The surface this nanobody covered on its target, an LprI family lysozyme inhibitor from Enterobacteriaceae, was a partly hydrophobic patch of helices bordered by loops that offered backbone groups and polar side chains.

Target sequence: MRVMMMLLMLFSDLSYATDLECNKVQSSDQVYLCSKQSLEASDKKLNQEYRELLKSVSVQYSSHERLKDEFIKKIKISQRSWIDFRDKNCEVLSYQIDVGTHAYETSINLCKDKMTQERSKELGLILN

Starting nanobody: EVQLVESGGGLVQAGGSLRLSCVASGITLGNRFMAWYRQPPGNERDWVATIVLDKTFYADSVKGRFTVSRDNAKNTLYLQMNSLEPEDTATYYCWDENKDIWGQGTLVTVSS

The predicted pose of the binder on its target:
């Protein structure tokens, strides 16, 4: 118990960047960690918006089964295509940065974060 | 050969402003991860600011006073320093973190 708690505290210092105030960045390493945190948050928000969209379509089209199924199918295909585009687009925008560095991962995270936030807004506009 | 050359340092009174330049050759700055560091006399290098893609990040001690930017047409990174304080006295370096390339530095001295 005490040994496991001591090991967790050591890993906590390295693993829990979420305790950082990302509006008070103090080092270049914190830029990387905050970019990762921001992408995790925007991905979570996107997944929530996507699930809410599918639920709303199911409710609003409950008496139009054929149209409901077609609409949901189009939304799912659109989202899979968008994820693939996001990932590839961010590789293009980060191409001038050497892979395997925190600089590269920061660039990827910031690019994906921006696109993911914009996509969440787009999904919110599909109904209403 | 990749080179970074800083300029624009000098002596300035407290409350004044300076703009530092870092001209890159042998690479295109583009969207690259670039940073400014400073080394106060007798101390270690401290991180000042970072630019990557269209995002900028600042050390708490300079936030609101300093602005990092770049002009890709001139292949130049800038650091605009306003409201300078004696504690800002340091040699300022630009850094390409990805290639681990430093400039030679430019000295900024802020007098009281």
């Amino acid at each position: 118990m005490r040994v496991m708690m001591m090991l967790l505290m050591l890993f906590s210092d390295l693993s829990y960047a979420t305790d950082l105030e990302c509006n008070k960045v103090q080092s270049s390493d914190q830029v990387y960690l905050c970019s990762k945190q921001s992408l995790e948050a925007s991905d979570k928000k996107l997944n929530q918006e996507y699930r809410e969209l599918l639920k709303s379509v199911s409710v609003q089209y409950s008496s139009h089964e054929r149209l409901k199924d077609e609409f949901i199918k189009k939304i799912k295909i659109s989202q899979r295509s968008w994820i693939d585009f996001r990932d590839k687009n961010c590789e293009v925008l980060s191409y001038q940065i050497d892979v395997g560095t925190h600089a590269y991962e920061t660039s990827i995270n910031l690019c994906k974060d921006k696109m993911t936030q914009e996509r969440s807004k787009e999904l919110g506009l599909i109904l209403n | 050969e990749v080179q970074l050359v800083e300029s624009g340092g000098g002596l300035v009174q407290a409350g004044g402003s300076l703009r530092l330049s870092c001209v890159a050759s042998g690479i295109t700055l583009g969207n690259r991860f670039m940073a400014w560091y400073r080394q106060p006399p007798g101390n270690e290098r401290d991180w000042v600011a970072t630019i990557v893609l269209d995002k900028t990040f600042y050390a708490d001690s300079v936030k609101g006073r300093f602005t990092v930017s770049r002009d890709n047409a001139k292949n130049t990174l800038y650091l605009q320093m306003n409201s300078l304080e004696p504690e800002d006295t340091a040699t300022y370096y630009c850094w390409d973190e990805n290639k681990d390339i430093w400039g030679q530095g430019t000295l900024v001295t802020v007098s009281s």

All structures, and all verdicts on whether binding went up, went down or held steady, were computed rather than measured. Numbering runs sequentially along each chain and follows no antibody scheme.

In the starting model, binder F33, T50, V52, L53 and F57 covered the helical patch, which included target V31, A103, T106, S107 and L110. Framework W47 lay along target V25 to S28, CDR3 met the loop around target D98, and binder D54 formed a salt bridge with target K114. Each variant was made from the best design so far, called the reference, and compared with it.

The first swap, N98I in CDR3, made predicted affinity fall sharply. Binder N98 had rested against target I97 and D98 while hydrogen bonding to the D98 backbone and to T101. Isoleucine is branched and its side chain cannot form such bonds, so it probably suited this polar loop poorly. The variant could not be placed reliably on the target, which left its own contacts unknown.

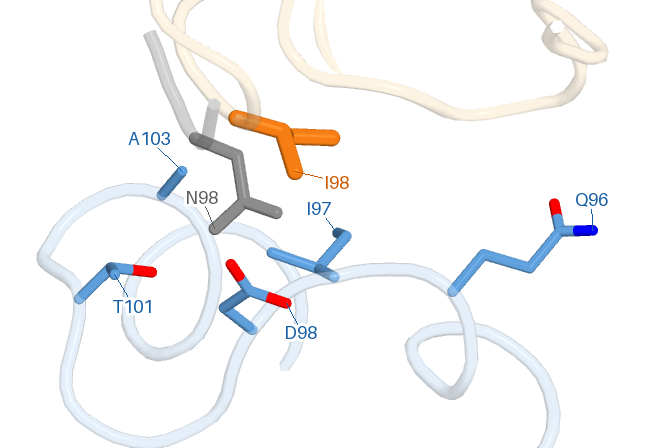
N98I is shown near target I97, D98 and T101, with the old side chain in gray, the new one in orange and target residues in blue. These views use one predicted model apiece and draw its polar contacts as dashes; the text follows the consensus of the predictions, so the two can differ.

L53P, in CDR2, was expected to give a weaker binder. The leucine had nestled against target S107, L110 and C111, and no dependable binding geometry emerged for the proline. Its shorter reach may have left that helical surface uncovered, or its ring may have forced the CDR backbone into a less suitable shape.

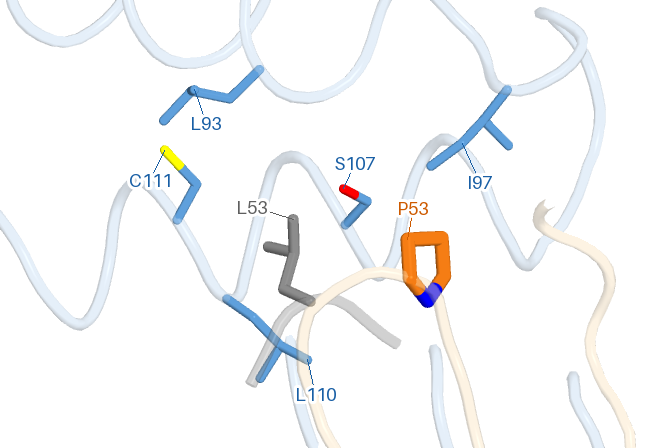
L53P is shown with target S107, L110 and C111.

With N98Y, predicted affinity fell. Tyrosine can hydrogen bond, but its hydroxyl sits at the far end of a large ring, probably too far out to replace the asparagine's bonds to target T101 and the D98 backbone. The modelled complex was too uncertain to show where the ring went.

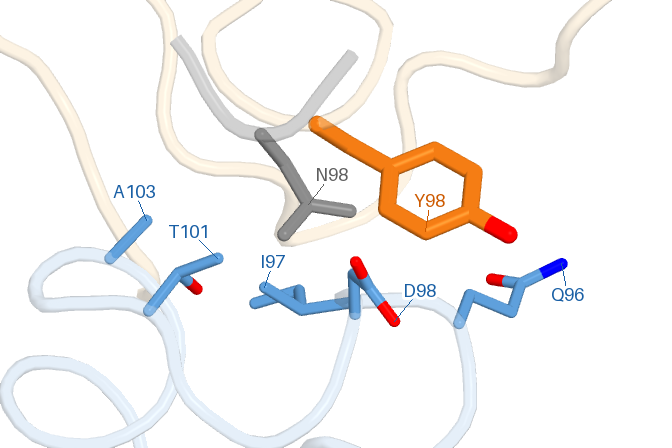
N98Y is shown beside target I97, D98 and T101.

The pair R32L/N98R also lowered predicted affinity. R32, in CDR1, had hydrogen bonded to the backbone of target Q96, which a leucine side chain cannot do, and arginine was much longer than the asparagine that had fitted beside target D98. Neither new residue could be located with confidence, and either swap might have caused the loss.

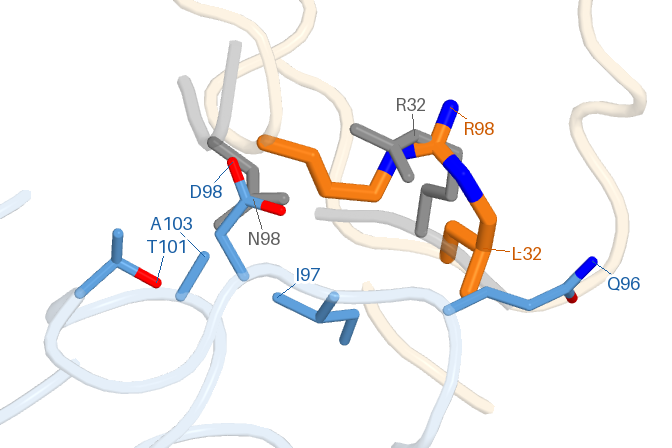
R32L/N98R is shown with target Q96, I97, D98 and T101.

Next came L53E, which was expected to bind more weakly. Glutamate put a charge where leucine had touched target S107, L110 and C111, though its actual placement was unresolved. Together with the proline result, this suggested that the spot favors a hydrophobic side chain with some reach.

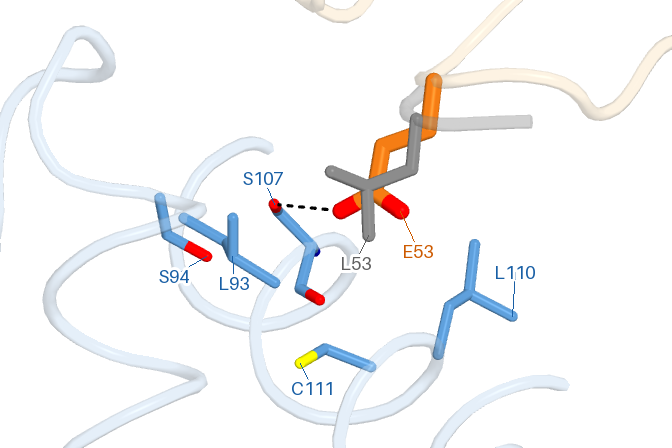
L53E is shown near target L93, S107, L110 and C111.

T28I, in CDR1, left predicted affinity about the same. Both threonine and isoleucine only grazed target Q96, as befits a position on the rim. Elsewhere, binder R32 gained packing against target Q96 and binder D60 against target K24, but these brought no clear benefit and the swap was not kept.

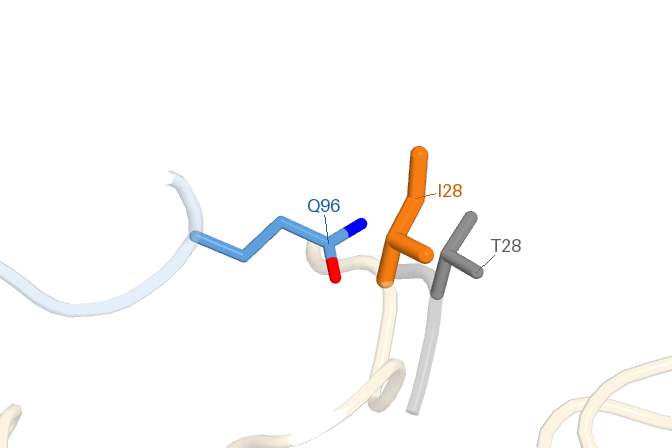
T28I is shown next to target Q96.

Predicted affinity dropped for V52T/W95S. In CDR2, V52 had leaned on target S107, while W95 in CDR3 had only brushed target S28. Threonine added polarity to a packing position and serine removed a large ring that may have supported nearby binder residues. With no trustworthy model of the complex and both swaps made together, the cause stayed open.

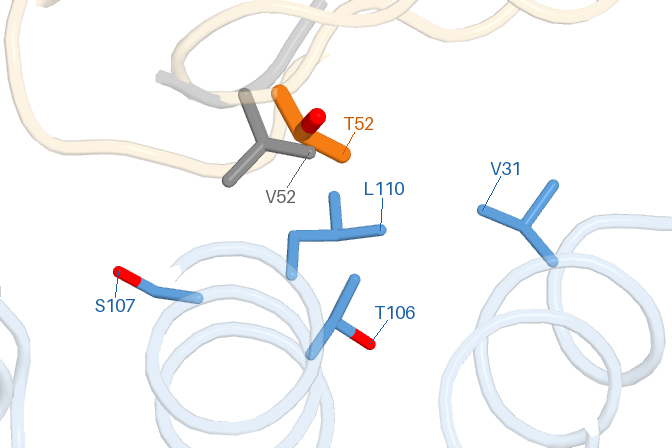
V52T is shown with target V31, T106, S107 and L110.

Y58L, in CDR2, made no appreciable difference to predicted affinity. The tyrosine had been at the very edge of contact with target V25, and so was the leucine. The aromatic ring apparently contributed little to the interface, and the starting design remained the reference.

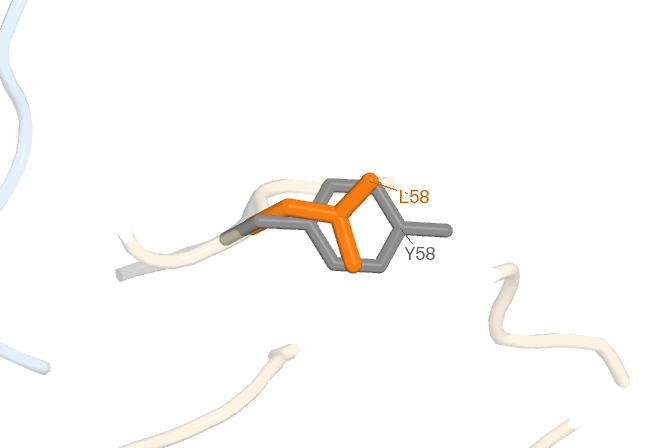
Y58L is shown with no target residue close enough to be drawn.

The F33M/N98F variant was expected to be a weaker binder. F33, in CDR1, had sat against target V31, A103 and T106, and no reliable arrangement was found for either replacement. Phenylalanine at binder position 98 could not supply the asparagine's side-chain hydrogen bonds, which would fit the earlier losses there, but the flexible methionine may also have played a part.

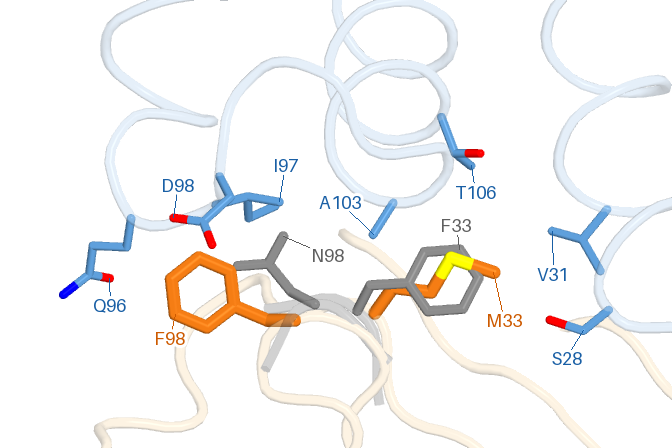
F33M/N98F is shown among target V31, I97, D98, A103 and T106.

After T28L, predicted affinity was essentially unchanged. Leucine skimmed target Q96 just as threonine had, and binder F33 picked up a contact with target S28. As with isoleucine, extra hydrophobic bulk at this peripheral site seemed to find little to bury against, and the swap was left behind.

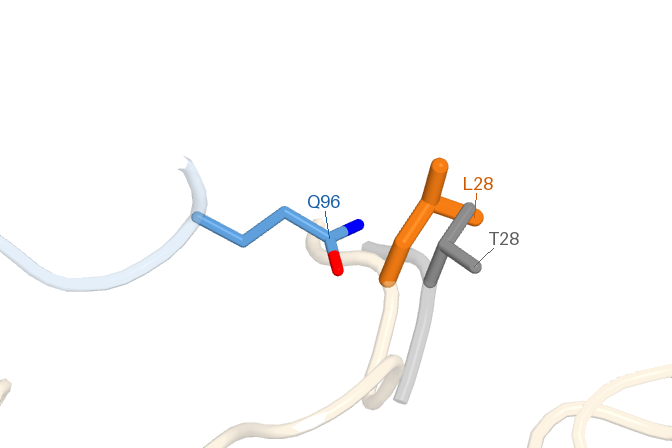
T28L is shown beside target Q96.

F33P raised predicted affinity and became the reference. Where phenylalanine had contacted target V31, A103 and T106, proline kept A103 and touched I97. Its neighbors adjusted too: binder V52 gained target T106 and binder N98 gained target A103, while binder L53 lost target S107. The compact ring may have let the nanobody settle more snugly by the target loop, or stiffened CDR1 in a useful shape.

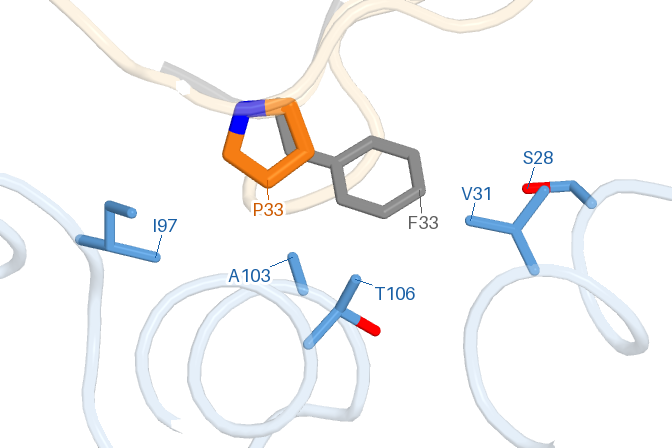
F33P is shown with target V31, I97, A103 and T106.

On that background, V52G/F57Q was expected to be a far weaker binder. In the reference, binder V52 lay against target T106, S107 and L110, and binder F57 spanned target V31 and L110. The variant had no well-defined docking position. Removing one side chain and making the other polar probably stripped much of CDR2's hydrophobic cover from the helices, although the share of each swap was unknown.

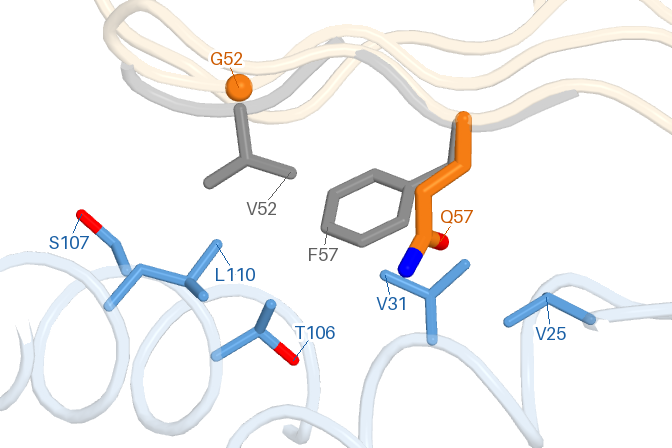
V52G/F57Q is shown laid onto the earlier design's pose, with target V31, T106, S107 and L110.

For N98H, predicted affinity declined. The asparagine now touched target I97, D98 and A103 and still hydrogen bonded to T101 and the D98 backbone, whereas the histidine's contacts could not be established. Histidine is polar, so the result suggested that polarity alone was insufficient and that size and shape mattered as well.

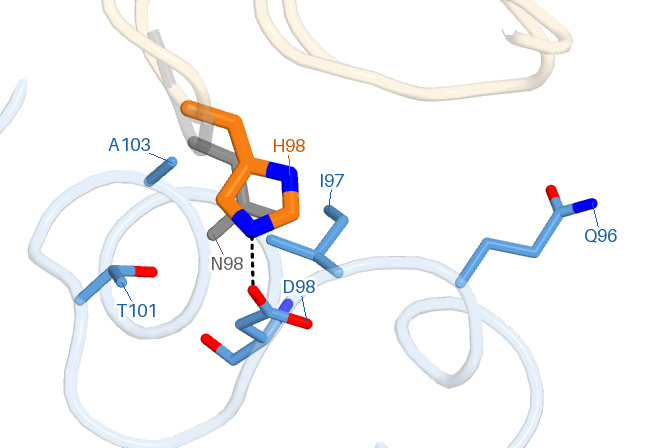
N98H is shown near target I97, D98, T101 and A103.

Predicted affinity held steady with A59N in CDR2. Alanine had made glancing contact with target V25, and asparagine did the same with V25 and Q26. Neighboring binder D60 gained packing on target K24 and a backbone-to-backbone hydrogen bond with target V25, while binder N98 lost target A103. These shifts may have offset each other, and the swap was not carried forward.

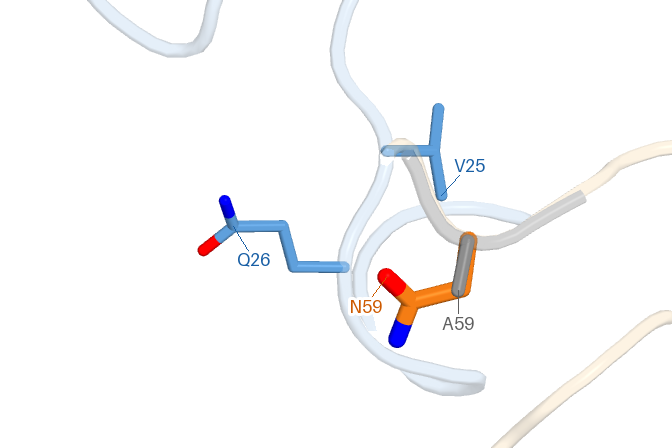
A59N is shown alongside target V25 and Q26.

T50H/N98D was expected to be a stronger binder, and both swaps joined F33P in the reference. In CDR2, histidine kept the threonine's contact with target V31 and also reached target S28, plausibly filling spare room. Binder D98 retained the packing on target I97 and D98 and the hydrogen bond to the latter's backbone, but lost the A103 contact and the bond to T101. It also brought its negative charge close to that of target D98. Those changes offered no obvious advantage, so the aspartate, similar in shape to asparagine, may simply have been tolerated. This variant alone could not divide the credit.

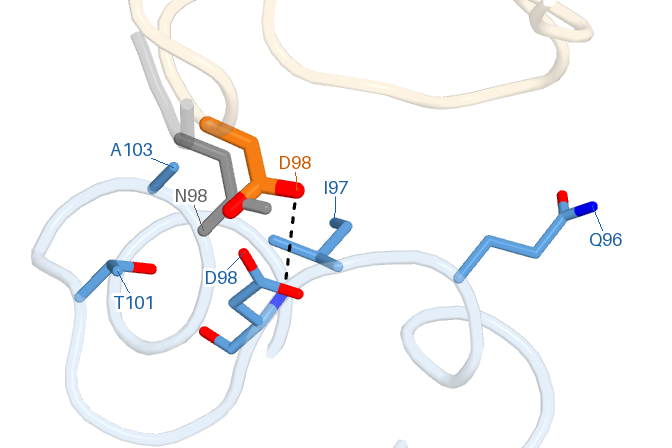
N98D is shown with target I97, D98, T101 and A103.

W95I caused predicted affinity to fall. The tryptophan had scarcely reached target S28, the isoleucine made no consistent target contact, and binder E97 lost its packing against target A103. The large ring may therefore have acted indirectly by holding CDR3 in shape, which would also fit the earlier loss with V52T/W95S.

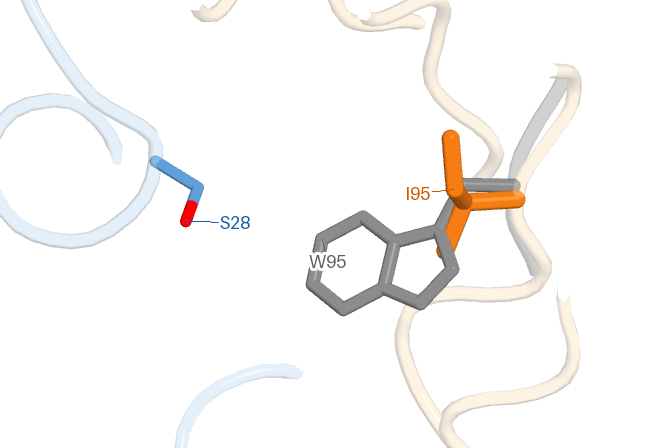
W95I is shown near target S28.

With Y58E, predicted affinity rose, and this variant became the reference. Glutamate, like tyrosine, had only marginal contact with target V25, so the contacts did not explain the gain. Since leucine had been neutral here in an earlier background, the added charge or polarity may have mattered more than removal of the ring.

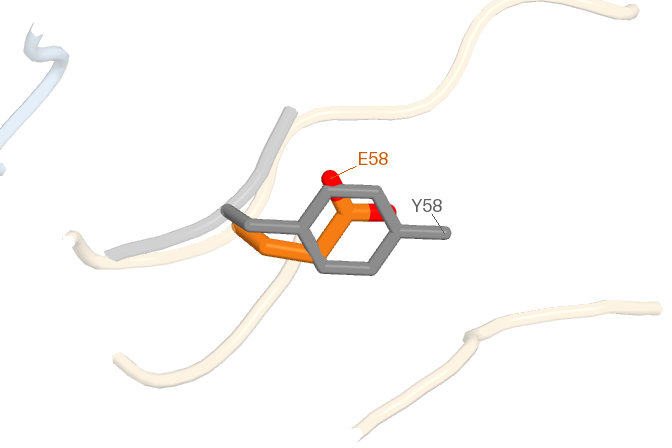
Y58E is shown without target residues, none being near enough to draw.

The reversion H50T was expected to bind more weakly than the reference, so histidine stayed. Threonine still touched target V31 but no longer reached target S28. Because binder D98 was left in place, this comparison isolated a predicted benefit from H50, probably owing to its broader coverage of the helix.

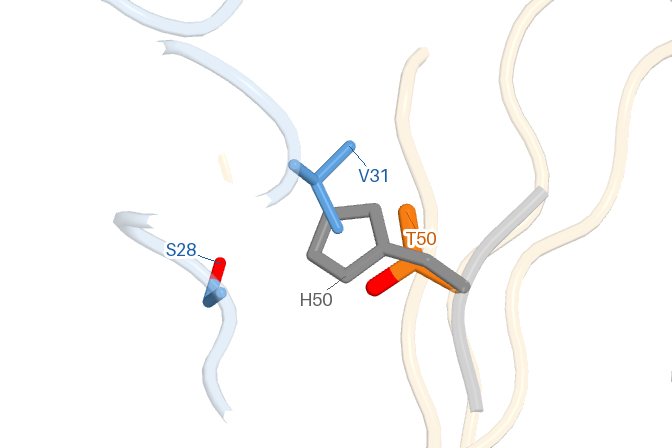
H50T is shown with target S28 and V31.

The best design overall carried F33P/T50H/Y58E/N98D. It was expected to be a far stronger binder than the starting nanobody, although its interface was predicted with only moderate confidence.

Final sequence: EVQLVESGGGLVQAGGSLRLSCVASGITLGNRPMAWYRQPPGNERDWVAHIVLDKTFEADSVKGRFTVSRDNAKNTLYLQMNSLEPEDTATYYCWDEDKDIWGQGTLVTVSS

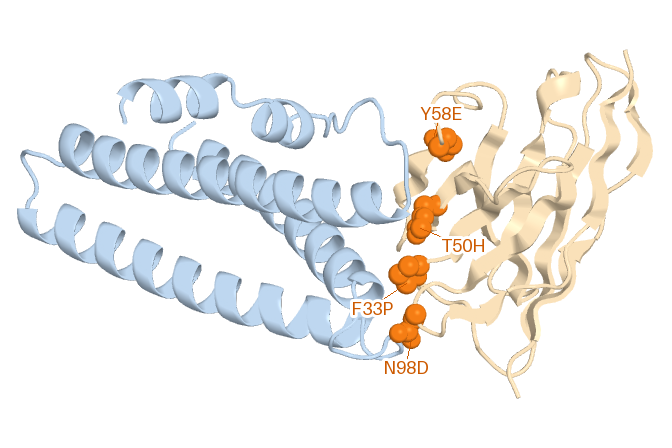
The whole final complex is shown with the target in pale blue, the binder in pale orange and the side chains that differ from the start as orange spheres.

Taken together, the predictions favored hydrophobic cover of the target helices around V31 and L110, supplied by binder V52, L53 and F57. They also favored a compact proline at binder position 33, against target I97 and A103, and a histidine at position 50 that reached both target S28 and V31. Binder position 98 did best with a short polar side chain, asparagine or aspartate, able to hydrogen bond to the target loop's backbone. Tryptophan at 95 and glutamate at 58 were preferred despite little direct contact. The final model also retained W47's packing, the bonds from binder R32 and K63 to the target backbone, and the salt bridges from binder D54 and K99 to target K114 and D98, though none of these was tested alone.

The predictions argued against bulky or hydrophobic residues at binder position 98, proline or glutamate at 53, smaller side chains at 95, and giving up the hydrophobic side chains at 52 and 57 together. The swaps tried at rim positions 28 and 59 offered no predicted gain.